Student: An arginine stands on a helix beside a run of greasy side chains in this site. It belongs to our target, a phage tail assembly chaperone from Pseudacidovorax: MAKFRLKAAPTFDAAVKIPLPGGEVGEIVFTFRHRTKAELDAFMARLQTLTDPEAILEMASGWDLEEPFTIENVVVLLDNHYAAPRQVVDVYVSQLFQAKEKNSASSPLH

The starting nanobody, numbered sequentially like the target, is: QVQLVESGGGLVQAEGSLRLSCLVSGDTSNAYEMGWYRQAPGKQREFVARILLDSYIQYADSVRGRFTISKDNSKKTLYLQMGSLQPEDTAVYYCRLRGSGDYWGQGTQVTVSS

Backbone model:
């Protein structure tokens, strides 16, 4: 069990599941950057001016792939795996909101 | 691969209403943002409203309370209901979809006369 800390660690690992050709599902473990609520709001405001590879580098500082985590390799990921941007954003936002996984979590602002 | 076509713009008097539509064709299963942006003459394009992850609705402060974003998945259409329109809302309004790529429509003109 993780020990509770008042200030969260600056990063956390989370798995992102990405569909592969042929119906298999691949997995990349990203090292995501923790953001407080105010920092996330500021990031979300900037998101409208970022490309998807740029946004991913703002959300994460690394991954568990053999290739280095660079903008060039993130571009390769996105060019080859059309679901990746959605899956990465979904995992990142869900982990920061700590939304319930087994219940149909609603938007905070429905 | 994804195409976005806006419609519903036009000339309207201040305090009037318009509903913009954005017809989406192509595969949207990987979309994480569907939204509206606008660009007034001589200004940079600015955010208006968006739906993130099909659940999180966000509005620019300048339109909150006056505009409502919605979508109808059966019609593959994103809407922007604009009420209490003011001359400052005059702009070309663009539909945007982000997902497997970053797609923009051609825009629809909204002109609000005083």
């Amino acid at each position: 069990m993780a020990k509770f800390r008042l200030k969260a660690a600056p990063t956390f690992d989370a798995a992102v599941k990405i569909p592969l050709p042929g119906g298999e599902v691949g997995e990349i473990v990203f090292t995501f950057r923790h953001r407080t609520k105010a920092e996330l709001d500021a990031f979300m405001a900037r998101l409208q001016t970022l490309t998807d590879p740029e946004a991913i580098l703002e959300m994460a500082s690394g991954w568990d792939l053999e290739e280095p985590f660079t903008i060039e390799n993130v571009v390769v990921l996105l060019d080859n795996h059309y679901a990746a941007p959605r899956q990465v954003v979904d995992v990142y936002v869900s982990q920061l909101f700590q939304a319930k996984e087994k219940n149909s979590a609603s938007s905070p602002l429905h | 691969q994804v195409q976005l076509v806006e419609s519903g713009g036009g000339l309207v008097q201040a305090e009037g209403s318009l509903r913009l539509s954005c017809l989406v064709s192509g595969d949207t299963s990987n979309a994480y943002e569907m939204g509206w942006y606008r660009q007034a003459p001589g200004k940079q394009r600015e955010f208006v409203a968006r739906i993130l992850l099909d659940s999180y609705i966000q509005y620019a402060d300048s339109v909150r309370g006056r505009f409502t974003i919605s979508k109808d998945n059966s019609k593959k259409t994103l809407y922007l209901q604009m009420g209490s329109l003011q001359p400052e809302d005059t702009a070309v309004y663009y539909c945007r979809l982000r997902g497997s790529g970053d797609y923009w429509g051609q825009g629809t003109q909204v002109t609000v006369s005083s």

Tutor: That is target Arg86. The binder's CDR1 and CDR2 meet its helix, while framework and CDR3 residues reach target Gln48. All structures and outcomes here are computed, not measured.

Student: Do Tyr32Val, Leu53Thr and Tyr56Phe together raise binding?

Tutor: They don't; predicted binding falls sharply, leaving no reliable pose. In the template, our best design so far, Tyr32 hydrogen-bonds to target Asp52, Leu53 rests on target Val89 and Val93, and Tyr56 touches target Phe97. Shrinking the first two may leave gaps.

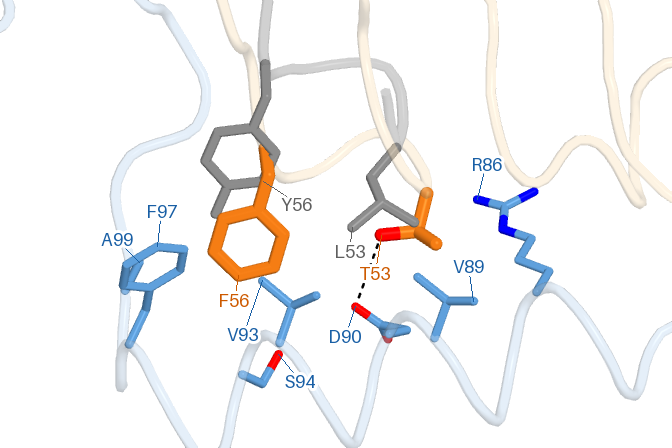
Tyr56Phe and Leu53Thr near target Val89, Val93 and Phe97, with old side chains gray, new ones orange and target residues blue. Throughout, dashed lines are the polar contacts of just the one model drawn; the discussion ignores those that don't recur across predictions.

Student: After Leu53Phe, Gly99Trp and Ser100Ala, how well does it bind?

Tutor: Probably far less well, and its placement is uncertain. The new rings might crowd the target's Arg86 helix, where Leu53 fits and CDR3's Gly99 only brushes it.

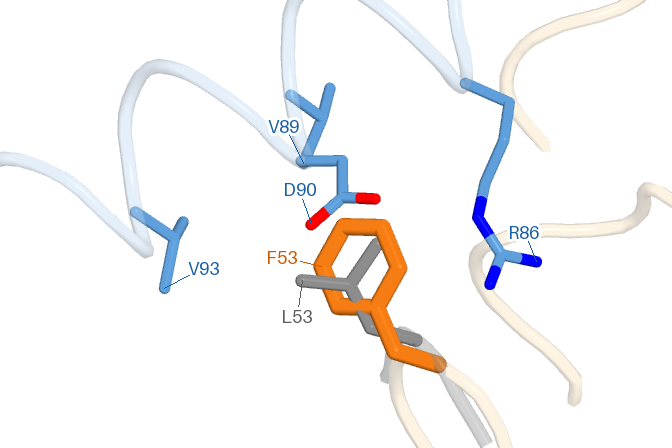
Leu53Phe laid onto the template's pose, beside target Arg86, Val89, Asp90 and Val93.

Student: Which direction does binding take with Ala31Gln?

Tutor: Steeply downward, by prediction. This CDR1 position keeps its backbone hydrogen bond to target Arg86, while binder Arg96 loses its bond to target Gln48. That hardly explains so large a drop.

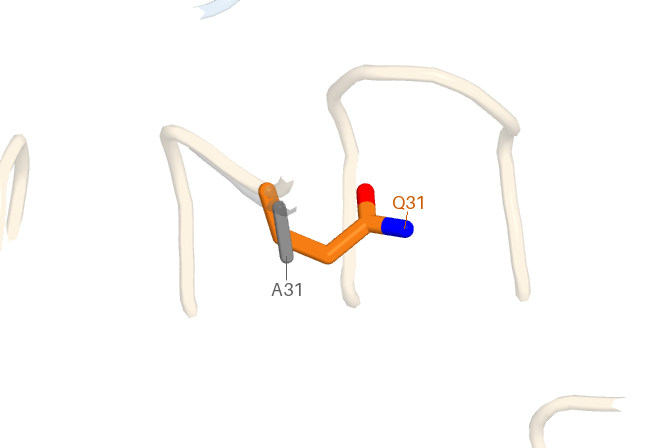
Ala31Gln, with no target residue close enough to draw.

Student: How does binding shift, if at all, with Arg50Tyr?

Tutor: It isn't predicted to shift appreciably. This CDR2 position trades a hydrogen bond to target Met44's backbone for packing against that residue. Binder Leu52 gains target Val89, but binder Asp54 loses its salt bridge to target Arg86, perhaps evening things out.

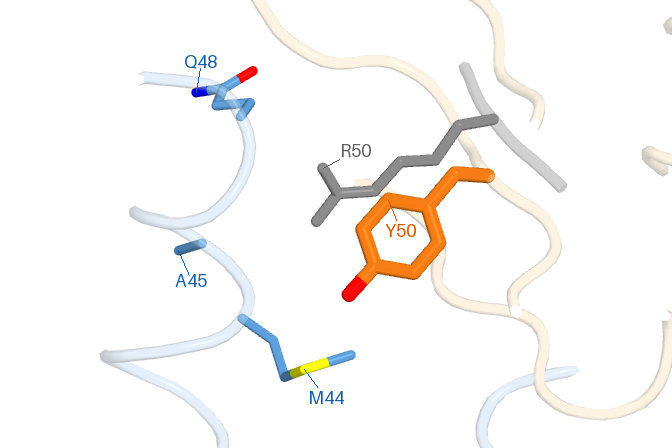
Arg50Tyr beside target Met44, Ala45 and Gln48.

Student: True or false: Ala31Met, Asp54His and Ser55Asp would cost binding.

Tutor: True; the predicted loss is large, with no trustworthy pose. Ser55 has no steady partner, but Ala31 and Asp54 both engage target Arg86. Enlarging one and removing the other's charge could unsettle that grip.

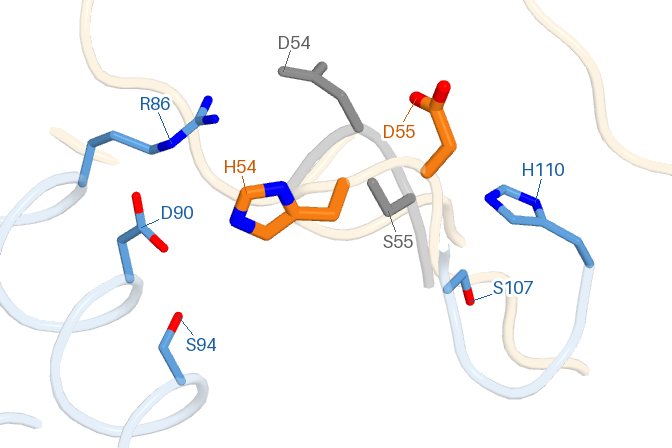
Asp54His and Ser55Asp laid onto the template's pose, near target Arg86, Asp90 and Ser94.

Student: Is Asp54Lys with Ile57Tyr and Ser100Tyr a gain in affinity?

Tutor: No, modelled affinity plunges, and no pose is convincing. Lysine could repel target Arg86, and tyrosine may not fit where Ser100 meets target Tyr82. Ile57 has no steady contact to lose.

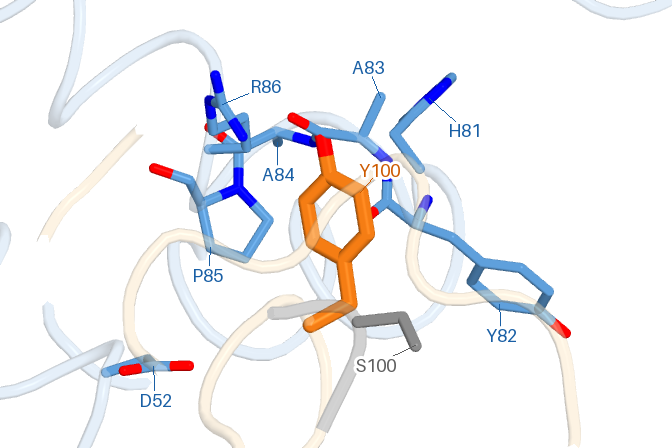
Ser100Tyr laid onto the template's pose, near target Asp52, Tyr82 and Pro85.

Student: Say whether Arg50Met, Ile57Glu and Arg96Lys raise binding.

Tutor: They do, in the model, so this mutant becomes the template. Both arginines' backbone bonds vanish: Met50 merely grazes target Met44, and Lys96 target Gln48. Glu57 finds no partner. But the binder shifts, letting its Tyr56 bond to target Asp41 and touch target Leu40, and its Leu52 reach target Val89. The new seating may outweigh the losses, which include binder Asp54's salt bridge.

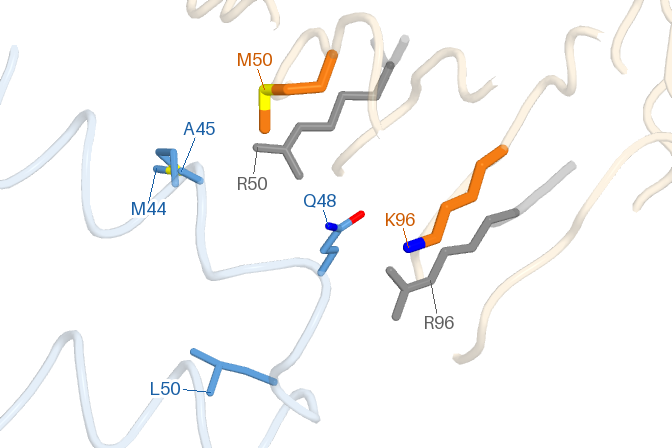
Arg50Met and Arg96Lys near target Met44 and Gln48.

Student: After Met50Phe, Ser55Trp and Lys96Arg, how does it bind?

Tutor: Probably better, and all three carry forward. Phe50 lies against target Met44 and Gln48, Trp55 covers target Val93 and Phe97, which serine only skimmed, and Arg96 regains the target's Gln48 backbone. Burying greasy surface under rings plausibly helps, though the credit can't be divided.

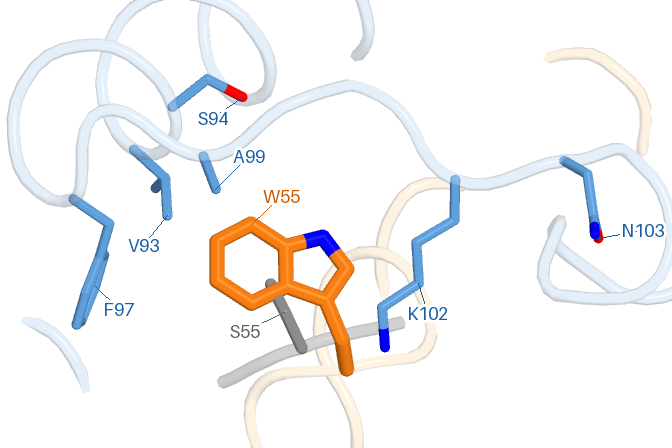
Ser55Trp beside target Val93 and Phe97.

Student: Which way does binding move with Arg96Lys, Gly99Asn and Ser100Gly?

Tutor: Far downward, as computed. Lys96 drops the bond to target Gln48, Asn99 finds no partner, and Gly100 drifts from target Tyr82. The pose moves, taking binder Phe50 off target Gln48. Lys96 also appears in an improved mutant, so it may not be the sole cause.

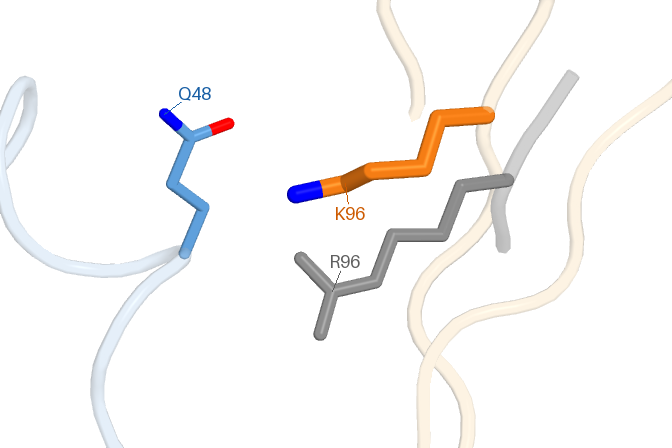
Arg96Lys beside target Gln48.

Student: Does binding shift with Ser29Gly, Leu53Asp and Arg98Thr?

Tutor: It is predicted to shift sharply downward, with no dependable pose. Ser29 only brushes the target, but Arg98 bonds to the backbone of target Leu47 and Leu50 and pairs with target Asp52, which threonine is unlikely to manage. Asp53 would also bring negative charge toward target Asp90.

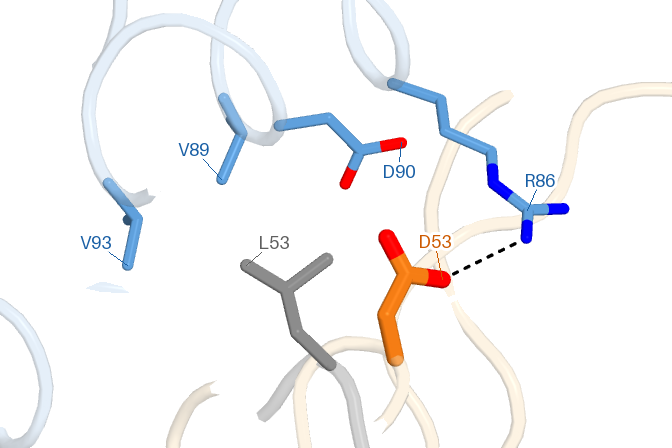
Leu53Asp near target Arg86, Val89, Asp90 and Val93.

Student: True or false: Asn30Gly, Ala31Val and Trp55Asp would cost binding.

Tutor: True, the model predicts a heavy loss. Position 30 loosens from target Ala83, position 31 loses its bond to target Arg86, and Asp55 abandons target Val93 and Phe97. Binder Leu52 and Leu53 also leave target Val89, so lost hydrophobic cover is a likely contributor.

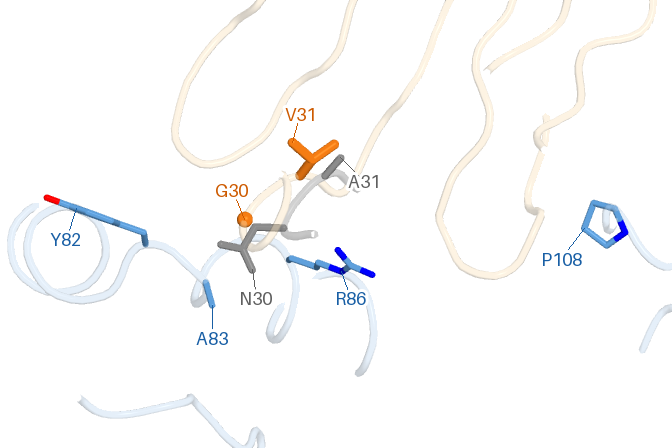
Asn30Gly and Ala31Val near target Tyr82, Ala83 and Arg86.

Student: Is Phe50Arg a gain-of-affinity edit?

Tutor: No, it greatly reduces predicted affinity. Arginine regains the target's Met44 backbone, but the ring's packing goes, the pose shifts, and binder Glu33 and Tyr37 lose their hydrogen bonds to target Gln48. The ring seems to support that network. Since tyrosine and arginine tie in the starting design, the benefit probably depends on the surroundings.

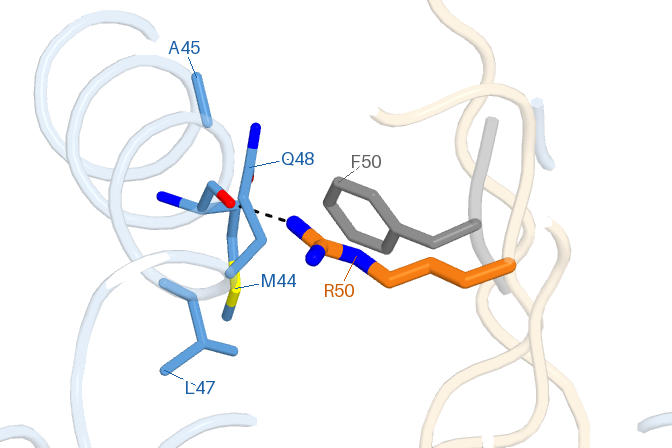
Phe50Arg near target Met44, Ala45 and Gln48.

Student: Does Glu57Ile raise binding?

Tutor: It does, by prediction, and joins the template. Neither side chain at this CDR2 position steadily touches the target, so contacts don't explain the gain.

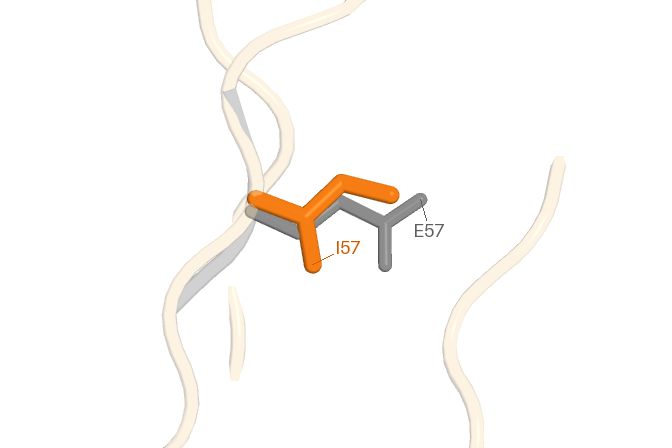
Glu57Ile, with no target residue within drawing range.

Student: How well does it bind after Asn30Gly, Phe50Arg and Leu53Gly?

Tutor: Probably much less well, and the pose is unresolved. The glycines remove side chains that meet target Ala83, Val89 and Val93, and Phe50Arg is already costly alone.

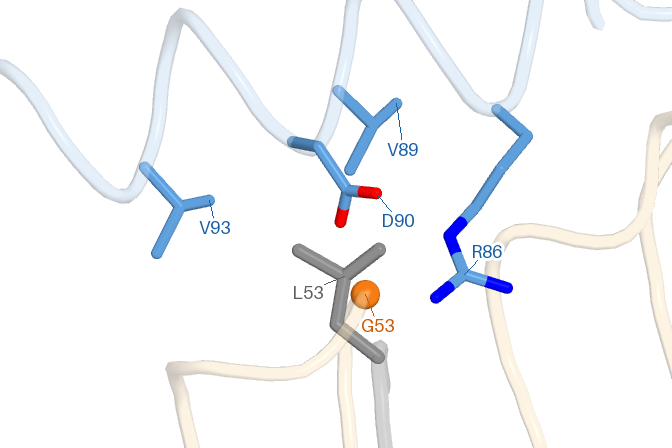
Leu53Gly beside target Arg86, Val89, Asp90 and Val93.

Student: And the direction for Tyr32Phe, Glu33Met and Leu53Arg?

Tutor: Downward, in the prediction. Phe32 keeps its packing but lacks the hydroxyl for target Asp52, and Met33 touches target Gln48 without bonding. Arg53 pairs with target Asp90, yet leaves the valines and approaches positive target Arg86. One salt bridge apparently can't repay all that.

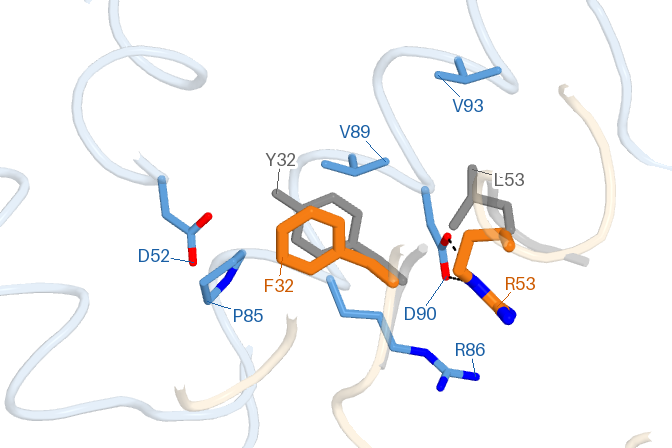
Tyr32Phe and Leu53Arg near target Asp52, Arg86, Val89 and Asp90.

Student: How does binding respond to Phe50Ser, Leu53Glu and Tyr56Arg?

Tutor: Computed binding shifts far downward. Ser50 loses hold of the target, and binder Glu33 and Tyr37 again release target Gln48. Glu53 pairs with target Arg86 but nears negative target Asp90. Arg56 pairs with target Asp41 but gives up target Met44 and Phe97. Charge seems a poor substitute for packing here.

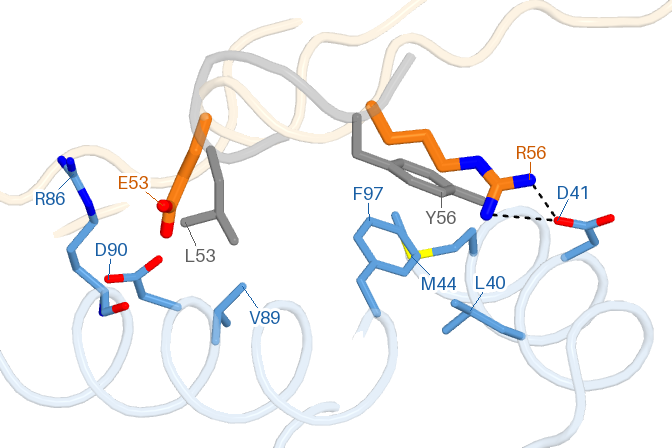
Leu53Glu and Tyr56Arg near target Asp41, Met44, Arg86 and Asp90.

Student: True or false: Glu33Gln, Leu52Val and Leu53Ile would cost binding.

Tutor: False; predicted binding is about retained, so the template stays. Gln33 still bonds to target Gln48. As the pose shifts, Val52 moves from target Val89 to Met44, and Ile53 keeps target Val89 while exchanging Val93 for Arg86. Similar chemistry probably makes this tolerable.

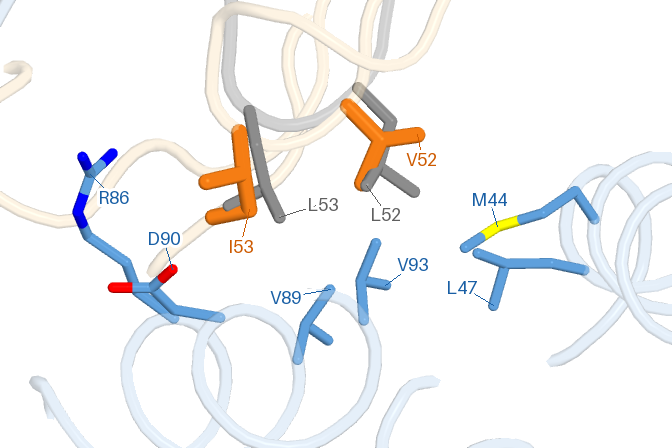
Leu53Ile and Leu52Val near target Met44, Arg86 and Val89.

Student: Which design is best overall?

Tutor: The one from Glu57Ile, whose net edits are Arg50Phe and Ser55Trp. It has a confidently modelled interface and far better predicted binding than the start: QVQLVESGGGLVQAEGSLRLSCLVSGDTSNAYEMGWYRQAPGKQREFVAFILLDWYIQYADSVRGRFTISKDNSKKTLYLQMGSLQPEDTAVYYCRLRGSGDYWGQGTQVTVSS

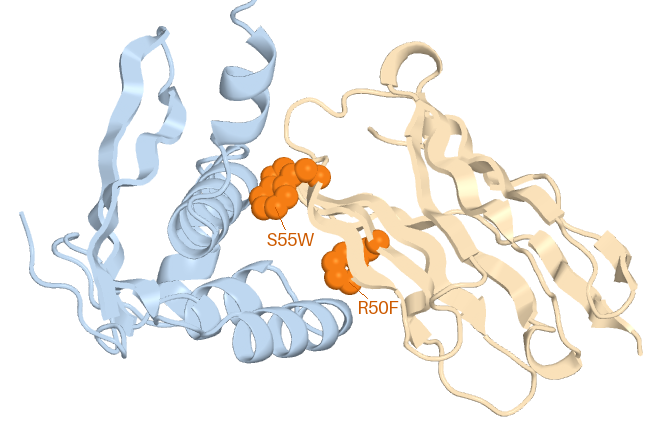
The final complex, with the target pale blue, the binder pale orange and side chains differing from the start as orange spheres.

Student: What does this target want from a binder?

Tutor: The predictions favor hydrophobic cover from CDR2: phenylalanine at 50 against target Met44 and Gln48, leucine or isoleucine at 53 on target Val89, and Trp55 and Tyr56 around target Phe97. They favor keeping the polar anchors too, with binder Glu33 or Gln33, Tyr37 and Arg96 bonding to target Gln48, and binder Tyr32 and Arg98 holding target Asp52. Small alanine at 31, by target Arg86, and isoleucine over glutamate at 57 are also preferred.

They disfavor enlarging position 31, removing the ring at 50 and trading packing for salt bridges. Charge at 53 looks risky, since either sign meets a like charge in target Arg86 or Asp90, although those edits never come alone.